# Antibody substitutions against a DUF6922 domain-containing protein

Target, a DUF6922 domain-containing protein from Allomuricauda: MKKSHNIASSKAKNLKGYFPGPVFWDVDPSVLDVEKDKIFIIERVLSRNMGDPKYFELLERLYPISDIVRCAKRSEQIRGNSSIRAVAERYGIRPDHMKNYNPSFG

Starting antibody Fv, numbered sequentially along each chain: VH: EVQLQQSGAELVKPGASVKLSCKASGYNFTDLYIYWVKQRPGQGPEWIGEIDLDDDTIKFNEKFKSKATLTVDKSSSTAYIQLSSLTSEDSAVYYCSSVPIDPNSLRGFQYWGQGTTLTVSS VL: DVVMTQTPKFLLVSAGDRVTITCKASQSVYRALAWYQQKPGQSPKLLIYYASNRYTGVPDRFTGSGYGTDFTFTISAVQAEDLAVYFCQQAYTAPLTFGGGTKLEIK

In silico complex, binder last:
Amino acid sequence: MKKSHNIASSKAKNLKGYFPGPVFWDVDPSVLDVEKDKIFIIERVLSRNMGDPKYFELLERLYPISDIVRCAKRSEQIRGNSSIRAVAERYGIRPDHMKNYNPSFG
Amino acid sequence: EVQLQQSGAELVKPGASVKLSCKASGYNFTDLYIYWVKQRPGQGPEWIGEIDLDDDTIKFNEKFKSKATLTVDKSSSTAYIQLSSLTSEDSAVYYCSSVPIDPNSLRGFQYWGQGTTLTVSS
Amino acid sequence: DVVMTQTPKFLLVSAGDRVTITCKASQSVYRALAWYQQKPGQSPKLLIYYASNRYTGVPDRFTGSGYGTDFTFTISAVQAEDLAVYFCQQAYTAPLTFGGGTKLEIK
Repeated sequence: MKKSHNIASSKAKNLKGYFPGPVFWDVDPSVLDVEKDKIFIIERVLSRNMGDPKYFELLERLYPISDIVRCAKRSEQIRGNSSIRAVAERYGIRPDHMKNYNPSFG
Repeated sequence: EVQLQQSGAELVKPGASVKLSCKASGYNFTDLYIYWVKQRPGQGPEWIGEIDLDDDTIKFNEKFKSKATLTVDKSSSTAYIQLSSLTSEDSAVYYCSSVPIDPNSLRGFQYWGQGTTLTVSS
Repeated sequence: DVVMTQTPKFLLVSAGDRVTITCKASQSVYRALAWYQQKPGQSPKLLIYYASNRYTGVPDRFTGSGYGTDFTFTISAVQAEDLAVYFCQQAYTAPLTFGGGTKLEIK
């Protein structure tokens, strides 16, 4: 490897049991690669956070905040105004900068 | 530090169109939001709309959707607003403003151009 | 649209006086409220963001507070250079909307 591998982020992170709830119910979390599957992991965690700060804390151990925010704004998979508001409040962004925010529901 | 330089004052006739410019410097252009604001004397400012320079998403105040067109030229780091079918109600100072996208969109409008005075007169 | 109702419209005060300006939003904007100063012939300048955070280089005599729908901006001891129009702006949801402004004059 021309640089040190991201020692803590890629090889030490088996995501089975890493988050407090069933974030990856439709895939085996042990086969997810923290670097290759970054967008999928961020989108899924942010969609299922339920306003729980532990999801944000654990996600921020895996990725820089700038990557999380960019993914949150670009994603068409993060849905539900309560999840969107929790993400927006955590990172100081407008909720209507996220694709699926519906201002009619408040 | 973002710096915004706006085009000079415009005097135009009713029914015409005008294109106003806002050149940004001192920051990576594609990491900015660009906002446009209309301000008439004795009235509060009005947000016209915005463009996200990372993904090119545009949002408008519904009041201005048929009046204003927002465009950019990324090679010259310049944003434009075109105002069409001008009337005397369009006479105002037009500001561009900017904020870095990450993580600061709730920080309000940090950087402002000097404003462009538009006068619509027959 | 979130309507921002700003009061008062005009203040005439003496140097050293305490100034208080309020903004009321027609629906919650949580903490996403900013305050601006616009001196005659100048562009607006950001003073306060997130309801209470001073922007870089803003003197500590300028303070903001509030949450939800009710917001207050205070100048603790007005100075002559504070002559300006002040306005609030909700930064929560498009269309982003401003208060009508408060013209501050100092005698």

All structures and binding effects here are computational predictions, not experimental measurements.

## Heavy CDR2, heavy CDR3 and the light-chain loops

Is the mutant with heavy D55E and light Y50L predicted to strengthen or weaken binding? Neither; it stays about level with the starting design, the initial reference, and is not kept. Heavy Glu55 retains the aspartate's salt bridge to target Lys99 and adds one to Arg74, with no evident benefit. Light position 50 makes no steady contact as tyrosine or leucine.

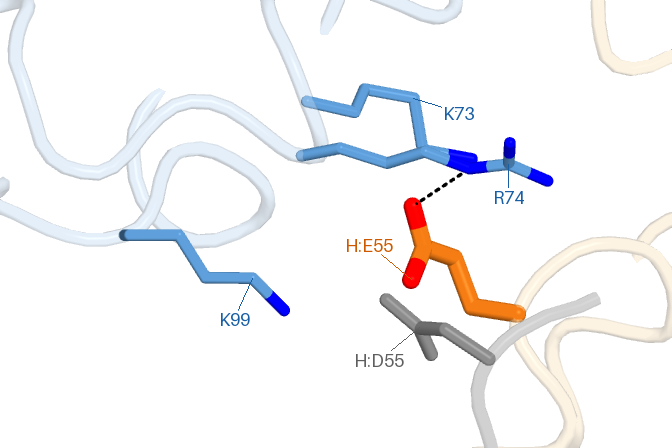
Heavy D55E near target Lys73, Arg74 and Lys99, with the old side chain gray, the new one orange and target residues blue. Throughout, dashed lines are the polar contacts of just the one model drawn; the description keeps to bonds found in a majority of the models.

Is heavy T57S with light Y92N harmful or helpful? Neither, the prediction suggests, so the reference stands. Heavy Ser57 gives up a marginal contact with target Lys99, and light Asn92 only grazes target Pro95, where the tyrosine rested. Elsewhere, heavy-chain hydrogen bonds to the target backbone disappear, perhaps offset by heavy Pro103 settling against target Ile65 and Val69.

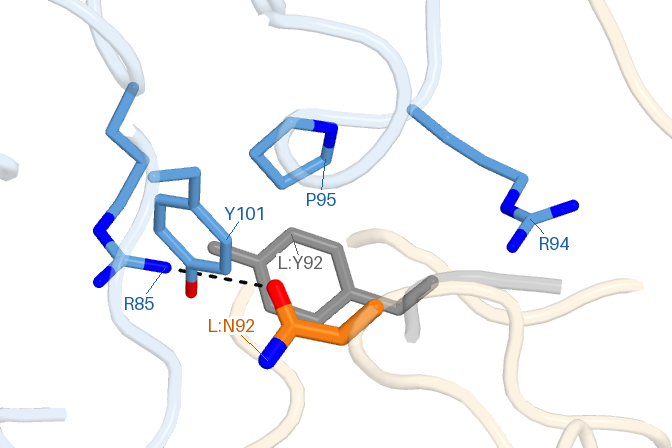
Light Y92N near target Arg85, Arg94, Pro95 and Tyr101.

Do heavy E50R and P103D together strengthen or weaken the modelled complex? They weaken it greatly and are discarded. No reliable binding arrangement emerges. In the reference, heavy Glu50 forms a salt bridge with target Arg94 and a hydrogen bond with His97, while heavy Pro103 is peripheral. An arginine facing Arg94 would plausibly repel it, though this pair cannot separate the two substitutions.

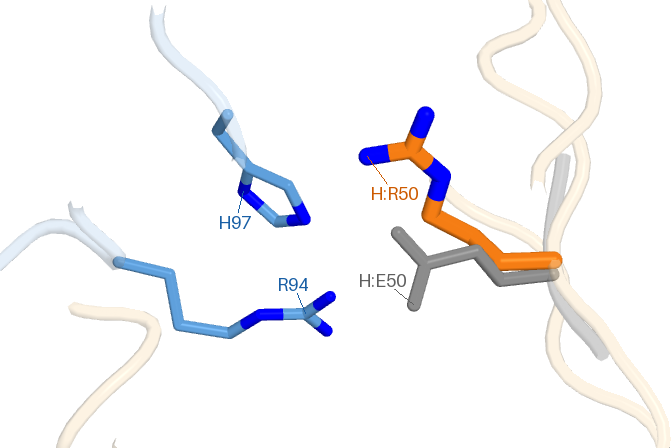
Heavy E50R, laid onto the reference pose, near target Arg94 and His97.

Which way does predicted binding move with heavy S105I and light R31S? It shows no clear change, and neither is kept. Heavy position 105 trades a hydrogen bond to the backbone of target Arg94 for a backbone bond to Gly92 and nonpolar contact with Ile93. Light Ser31 loses only the arginine's faint contact with target Glu89.

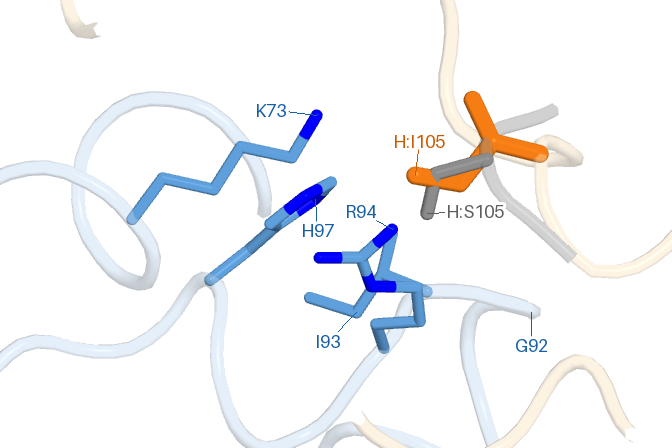
Heavy S105I near target Gly92, Ile93 and Arg94.

## Heavy CDR3 and the light-chain aromatics

Does combining heavy N104P with light Y92W tend to improve or spoil predicted binding? It improves it, and this mutant becomes the reference. Light Tyr92 lay against target Pro95; the broader tryptophan also covers Arg85, Ala88 and Glu89. Heavy Pro104, like the asparagine, touches the target only lightly near Gly92, but may stiffen the loop. Heavy Asp102 also gains a salt bridge to target Arg70, and light Tyr50 a hydrogen bond to the backbone of target Glu89. Either substitution could be responsible.

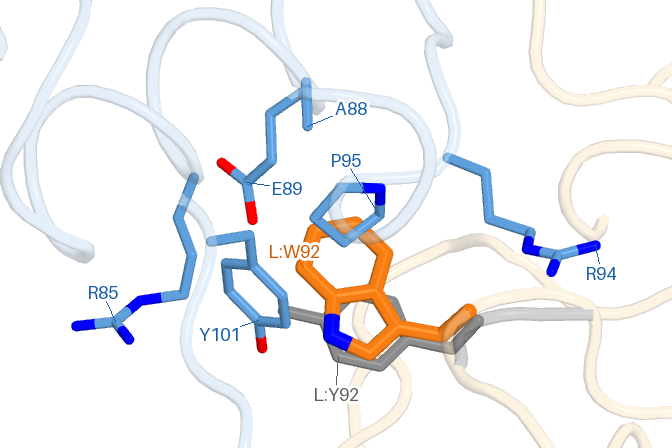
Light Y92W near target Arg85, Ala88, Glu89 and Pro95.

Is heavy I101L predicted to be a better binder than the reference? No, they are on par, and isoleucine stays. The backbone hydrogen bond from heavy Ile101 to target Lys73 gives way to glancing contacts with Val69, Arg70 and Lys73, so that bond seems dispensable.

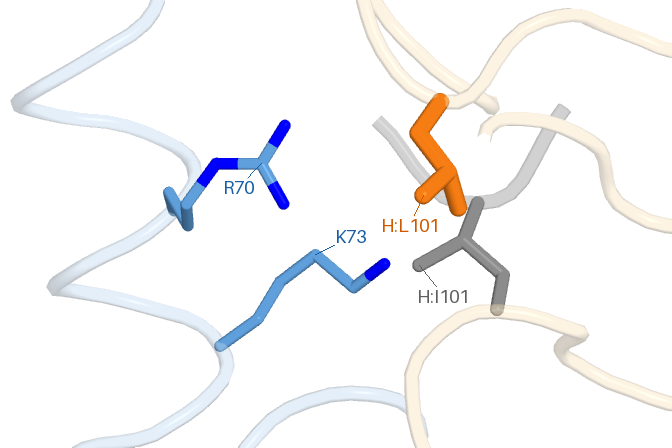
Heavy I101L near target Arg70 and Lys73.

Is heavy P104K with light Y50W predicted to strengthen or weaken binding? To weaken it, so both are dropped. Heavy Lys104 leaves the target surface that proline brushed. Light Trp50 lies against target Glu89 and Gly92 but lacks the tyrosine's hydrogen bond to the Glu89 backbone. Heavy Leu106 also loses its hold on target Gly92, and heavy Asp102 its bridge to target Arg70, suggesting a disturbed CDR3.

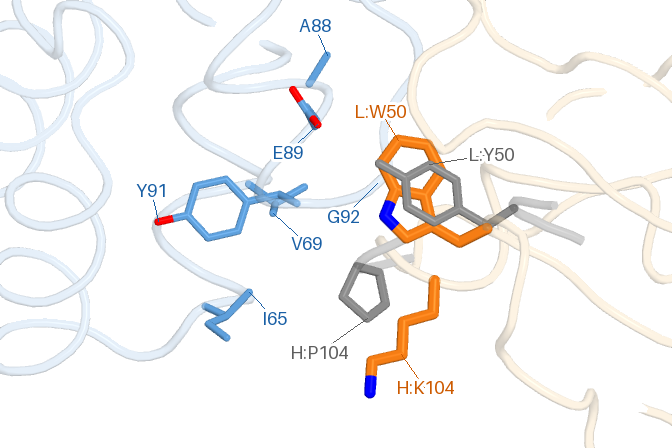
Light Y50W and heavy P104K near target Val69, Glu89, Tyr91 and Gly92.

## Heavy CDR1, CDR2 and the target's basic residues

Is heavy Y35F harmful or helpful? Neither, according to the prediction, and the reference is unchanged. Heavy Tyr35 only skims target Arg94 and His97, and phenylalanine still skims Arg94. The hydroxyl apparently contributes little.

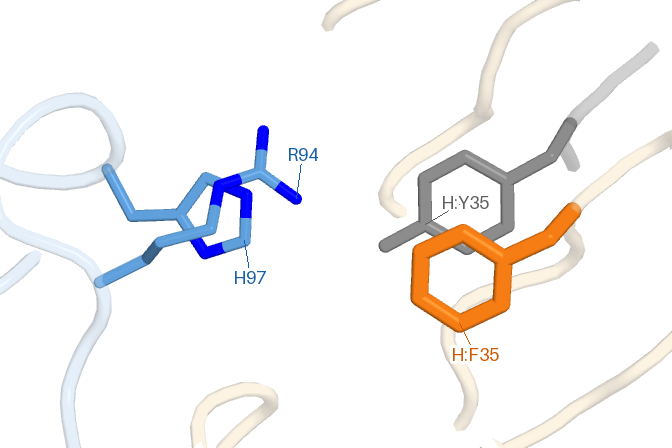
Heavy Y35F near target Arg94 and His97.

Does heavy E50L strengthen or weaken the modelled complex? It weakens it severely and is rejected. The mutant cannot be placed on the target with confidence. Leucine can replace neither the glutamate's salt bridge to target Arg94 nor its hydrogen bond to His97. Because this substitution stands alone, it suggests that losing the carboxylate is damaging even without the charge reversal of E50R.

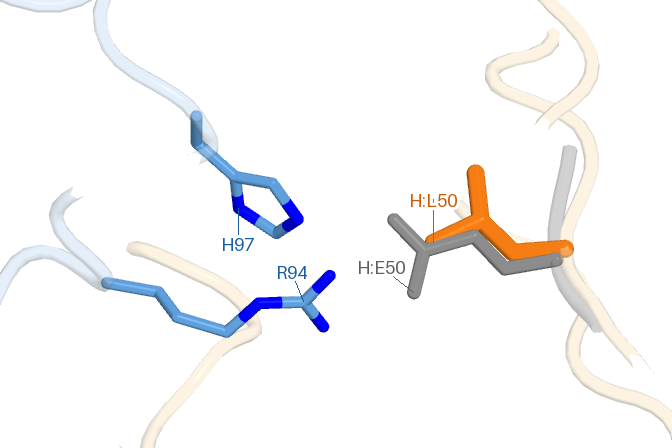
Heavy E50L, laid onto the reference pose, near target Arg94 and His97.

In which direction do heavy D55L and P103S shift predicted binding? Upward, and both enter the reference. Heavy position 55 gives up its salt bridge to target Lys99 and lies against Lys73 and Arg74, whose long carbon stems can suit a leucine. Neighbouring heavy Asp54 gains a salt bridge to target Lys73 and a backbone hydrogen bond to Arg74, although the bridge from heavy Asp102 to target Arg70 goes. Heavy position 103 has no steady contact before or after, but an effect on loop shape remains possible.

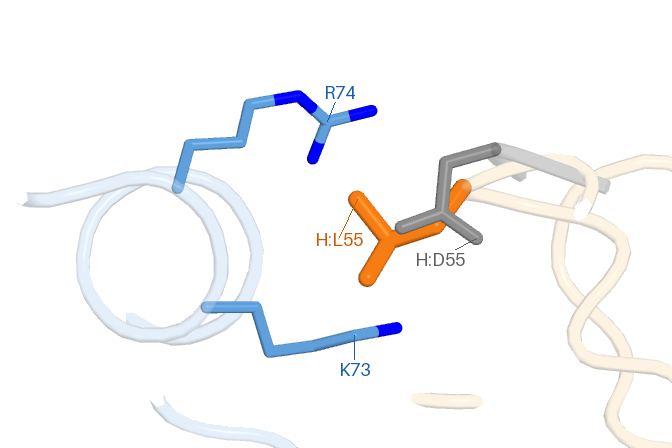
Heavy D55L near target Lys73 and Arg74, with the old binder laid onto the new pose.

Does heavy D52Y with light Y50K tend to improve or spoil predicted binding? It spoils it, and neither is retained. Heavy Tyr52 hydrogen-bonds to target Arg74 in place of the aspartate's salt bridge to Lys73, and heavy Asp54 loses its bridges to target Arg70 and Lys73. Light Lys50 abandons the tyrosine's contact with target Glu89 despite their opposite charges. Weaker charge pairing on the heavy side is a plausible cause, but is not isolated.

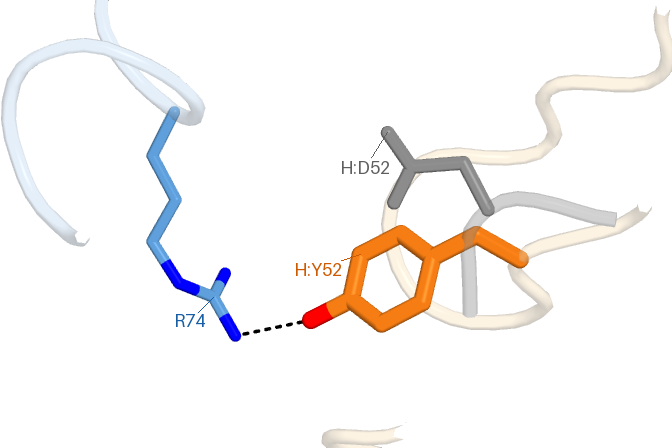
Heavy D52Y near target Arg74, with the old binder laid onto the new pose.

Is heavy Y33D expected to bind better than the reference? Yes, and it takes over as the reference. Heavy Tyr33 hydrogen-bonded to target Lys73 and His97, whereas the aspartate hardly reaches either, so its own contacts do not explain the gain. Extra negative charge may suit this basic surface, or a smaller side chain may let the partners settle differently. Heavy Lys59 now forms a salt bridge with target Asp96, albeit close to the like-charged Arg94, and heavy Ile101 meets target Val69.

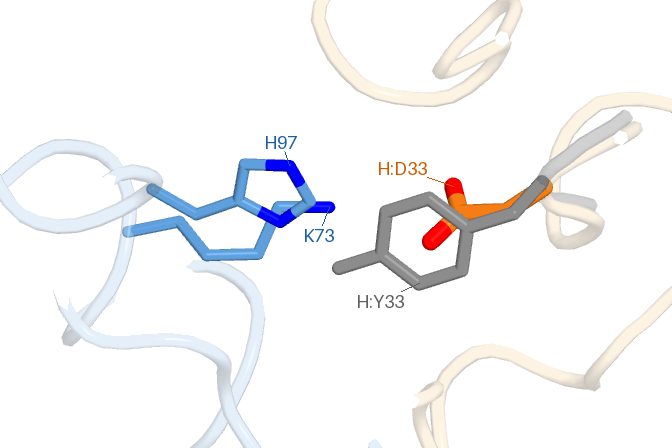
Heavy Y33D near target Lys73 and His97.

## Around the target's Gly92 loop and adjoining helices

Is heavy L106V predicted to strengthen or weaken binding? To weaken it sharply, so leucine stays. Valine keeps the backbone hydrogen bond to target Gly92 and the contacts with Gly92, Ile93 and Arg94, but no longer reaches Ala88. Leucine's extra length probably fills this site better, though the lost contact seems small for so large an effect.

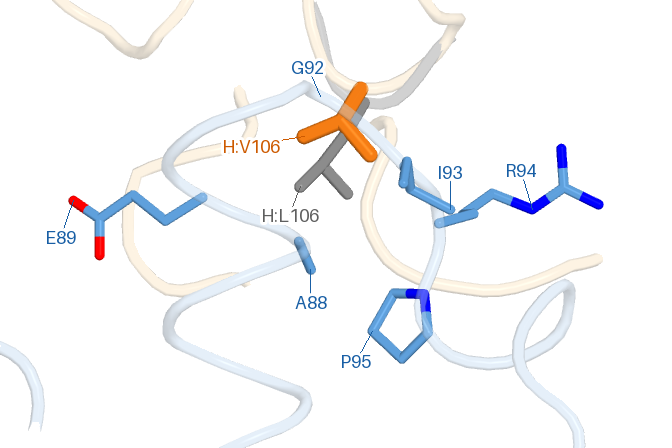
Heavy L106V near target Ala88, Gly92, Ile93 and Arg94.

Is heavy I101L harmful or helpful in the present reference? Neither, by prediction, and it is not adopted. Both isomers rest against target Ser66, Val69 and Arg70, so this helical surface appears indifferent to where the side chain branches.

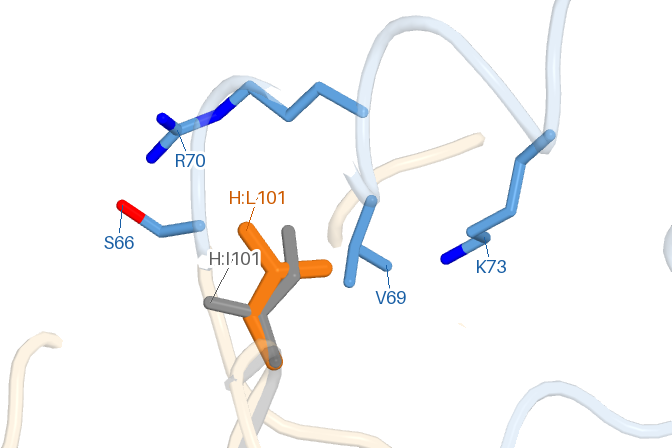
Heavy I101L near target Ser66, Val69, Arg70 and Lys73.

Do heavy K59D and light W92V strengthen or weaken the modelled complex? They weaken it greatly and are set aside. Heavy Asp59 gains a salt bridge to target Arg94 but puts a negative charge beside Asp96, the lysine's former partner. Light Val92 loses the tryptophan's snug contact with target Arg85 and Pro95 and its hydrogen bond to Tyr101. Repulsion and lost surface may both contribute.

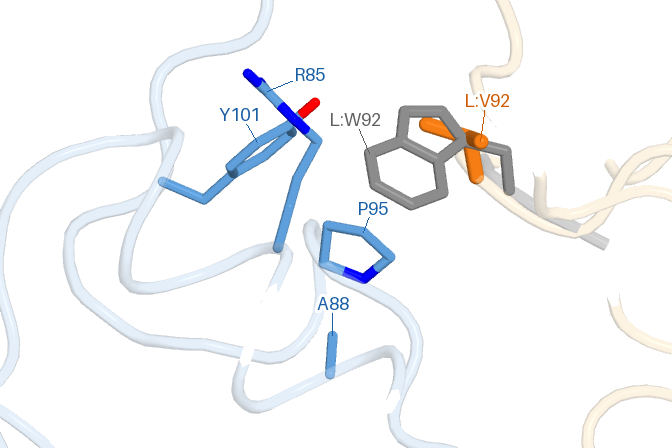
Light W92V near target Arg85, Ala88, Pro95 and Tyr101.

Which way does predicted binding go with heavy I101L and F109L? Neither way appreciably, so the reference holds. Heavy Leu101 again matches isoleucine's contacts, and heavy position 109 has no lasting target contact with either residue. Light Tyr50 regains its hydrogen bond to the backbone of target Glu89 without evident benefit.

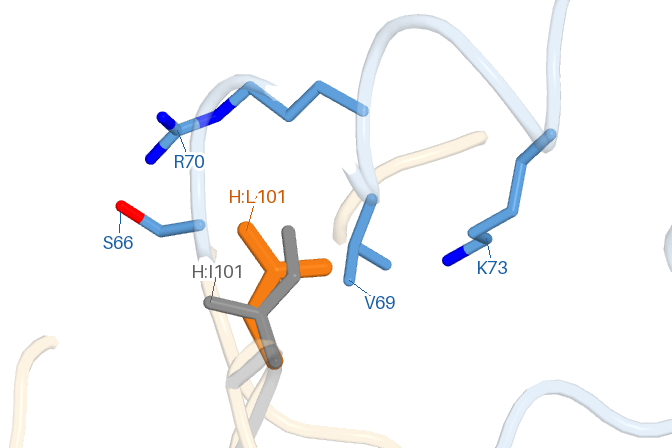
Heavy I101L near target Ser66, Val69, Arg70 and Lys73.

Does heavy P104N tend to improve or spoil predicted binding? It spoils it, and proline remains. Heavy Pro104 now sits against target Gly92 and Ile93, while the restored asparagine keeps only Gly92. The bridge from heavy Lys59 to target Asp96 and the contact of light Tyr50 with target Glu89 also vanish. This reversal shows that proline matters to the prediction here, perhaps by holding the loop's shape.

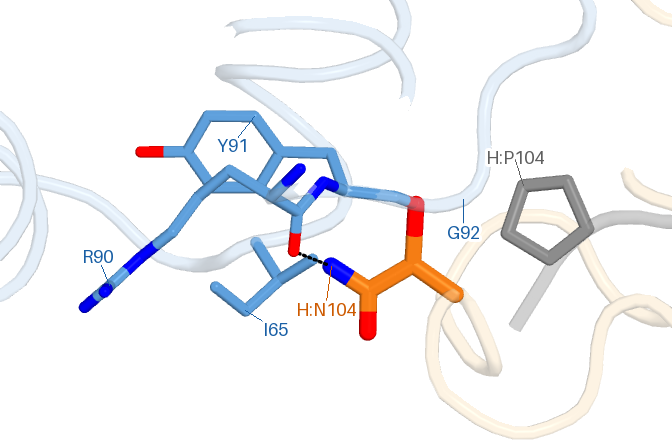
Heavy P104N near target Arg90, Tyr91 and Gly92, with the old binder laid onto the new pose.

Is the mutant with heavy R107Y and light W92L a better predicted binder than the reference? No, it is poorer and is not kept. Heavy Arg107 hydrogen-bonded to the backbone of target Arg90 and lay against Gly92; tyrosine bonds to the Glu89 backbone instead. Light Leu92 retains target Pro95 but loses Arg85 and Tyr101. The result fits a preference for tryptophan's broad ring, though either substitution could account for it.

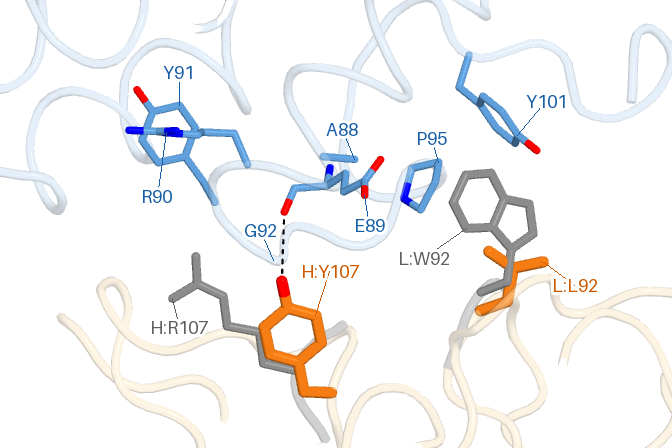
Light W92L and heavy R107Y near target Glu89, Arg90, Gly92, Pro95 and Tyr101.

## The whole interface

The best design carries heavy Y33D, D55L, P103S and N104P with light Y92W. It is predicted to bind far better than the start, and its modelled interface is moderately confident.

Final sequence: VH: EVQLQQSGAELVKPGASVKLSCKASGYNFTDLDIYWVKQRPGQGPEWIGEIDLDLDTIKFNEKFKSKATLTVDKSSSTAYIQLSSLTSEDSAVYYCSSVPIDSPSLRGFQYWGQGTTLTVSS VL: DVVMTQTPKFLLVSAGDRVTITCKASQSVYRALAWYQQKPGQSPKLLIYYASNRYTGVPDRFTGSGYGTDFTFTISAVQAEDLAVYFCQQAWTAPLTFGGGTKLEIK

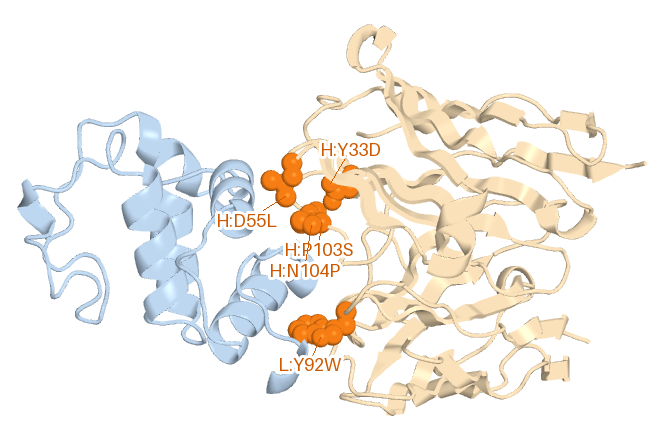
The final complex, with the target pale blue, the binder pale orange and side chains that differ from the start as orange spheres.

What does this target want from a binder? The predictions favor acidic side chains facing its basic residues: heavy Glu50 at target Arg94 and His97, and heavy Asp31, Asp52 and Asp54 along target Arg70, Lys73 and Arg74. Aspartate is also preferred to tyrosine at heavy 33. Around target Gly92 and Ile93, they favor leucine at heavy 106 and proline at heavy 104.

With less certainty, because these positions changed only in pairs, they favor leucine at heavy 55 against target Lys73 and Arg74, lysine at heavy 59 opposite target Asp96, and tryptophan at light 92 across target Arg85 and Pro95. Heavy 101 accepts isoleucine or leucine, and heavy 35 tyrosine or phenylalanine.

The predictions argue most clearly against removing the carboxylate at heavy 50, shortening heavy Leu106 or giving up heavy Pro104. Replacing heavy Asp52, light Tyr50 or light Trp92, or putting an acid beside target Asp96, also looks risky.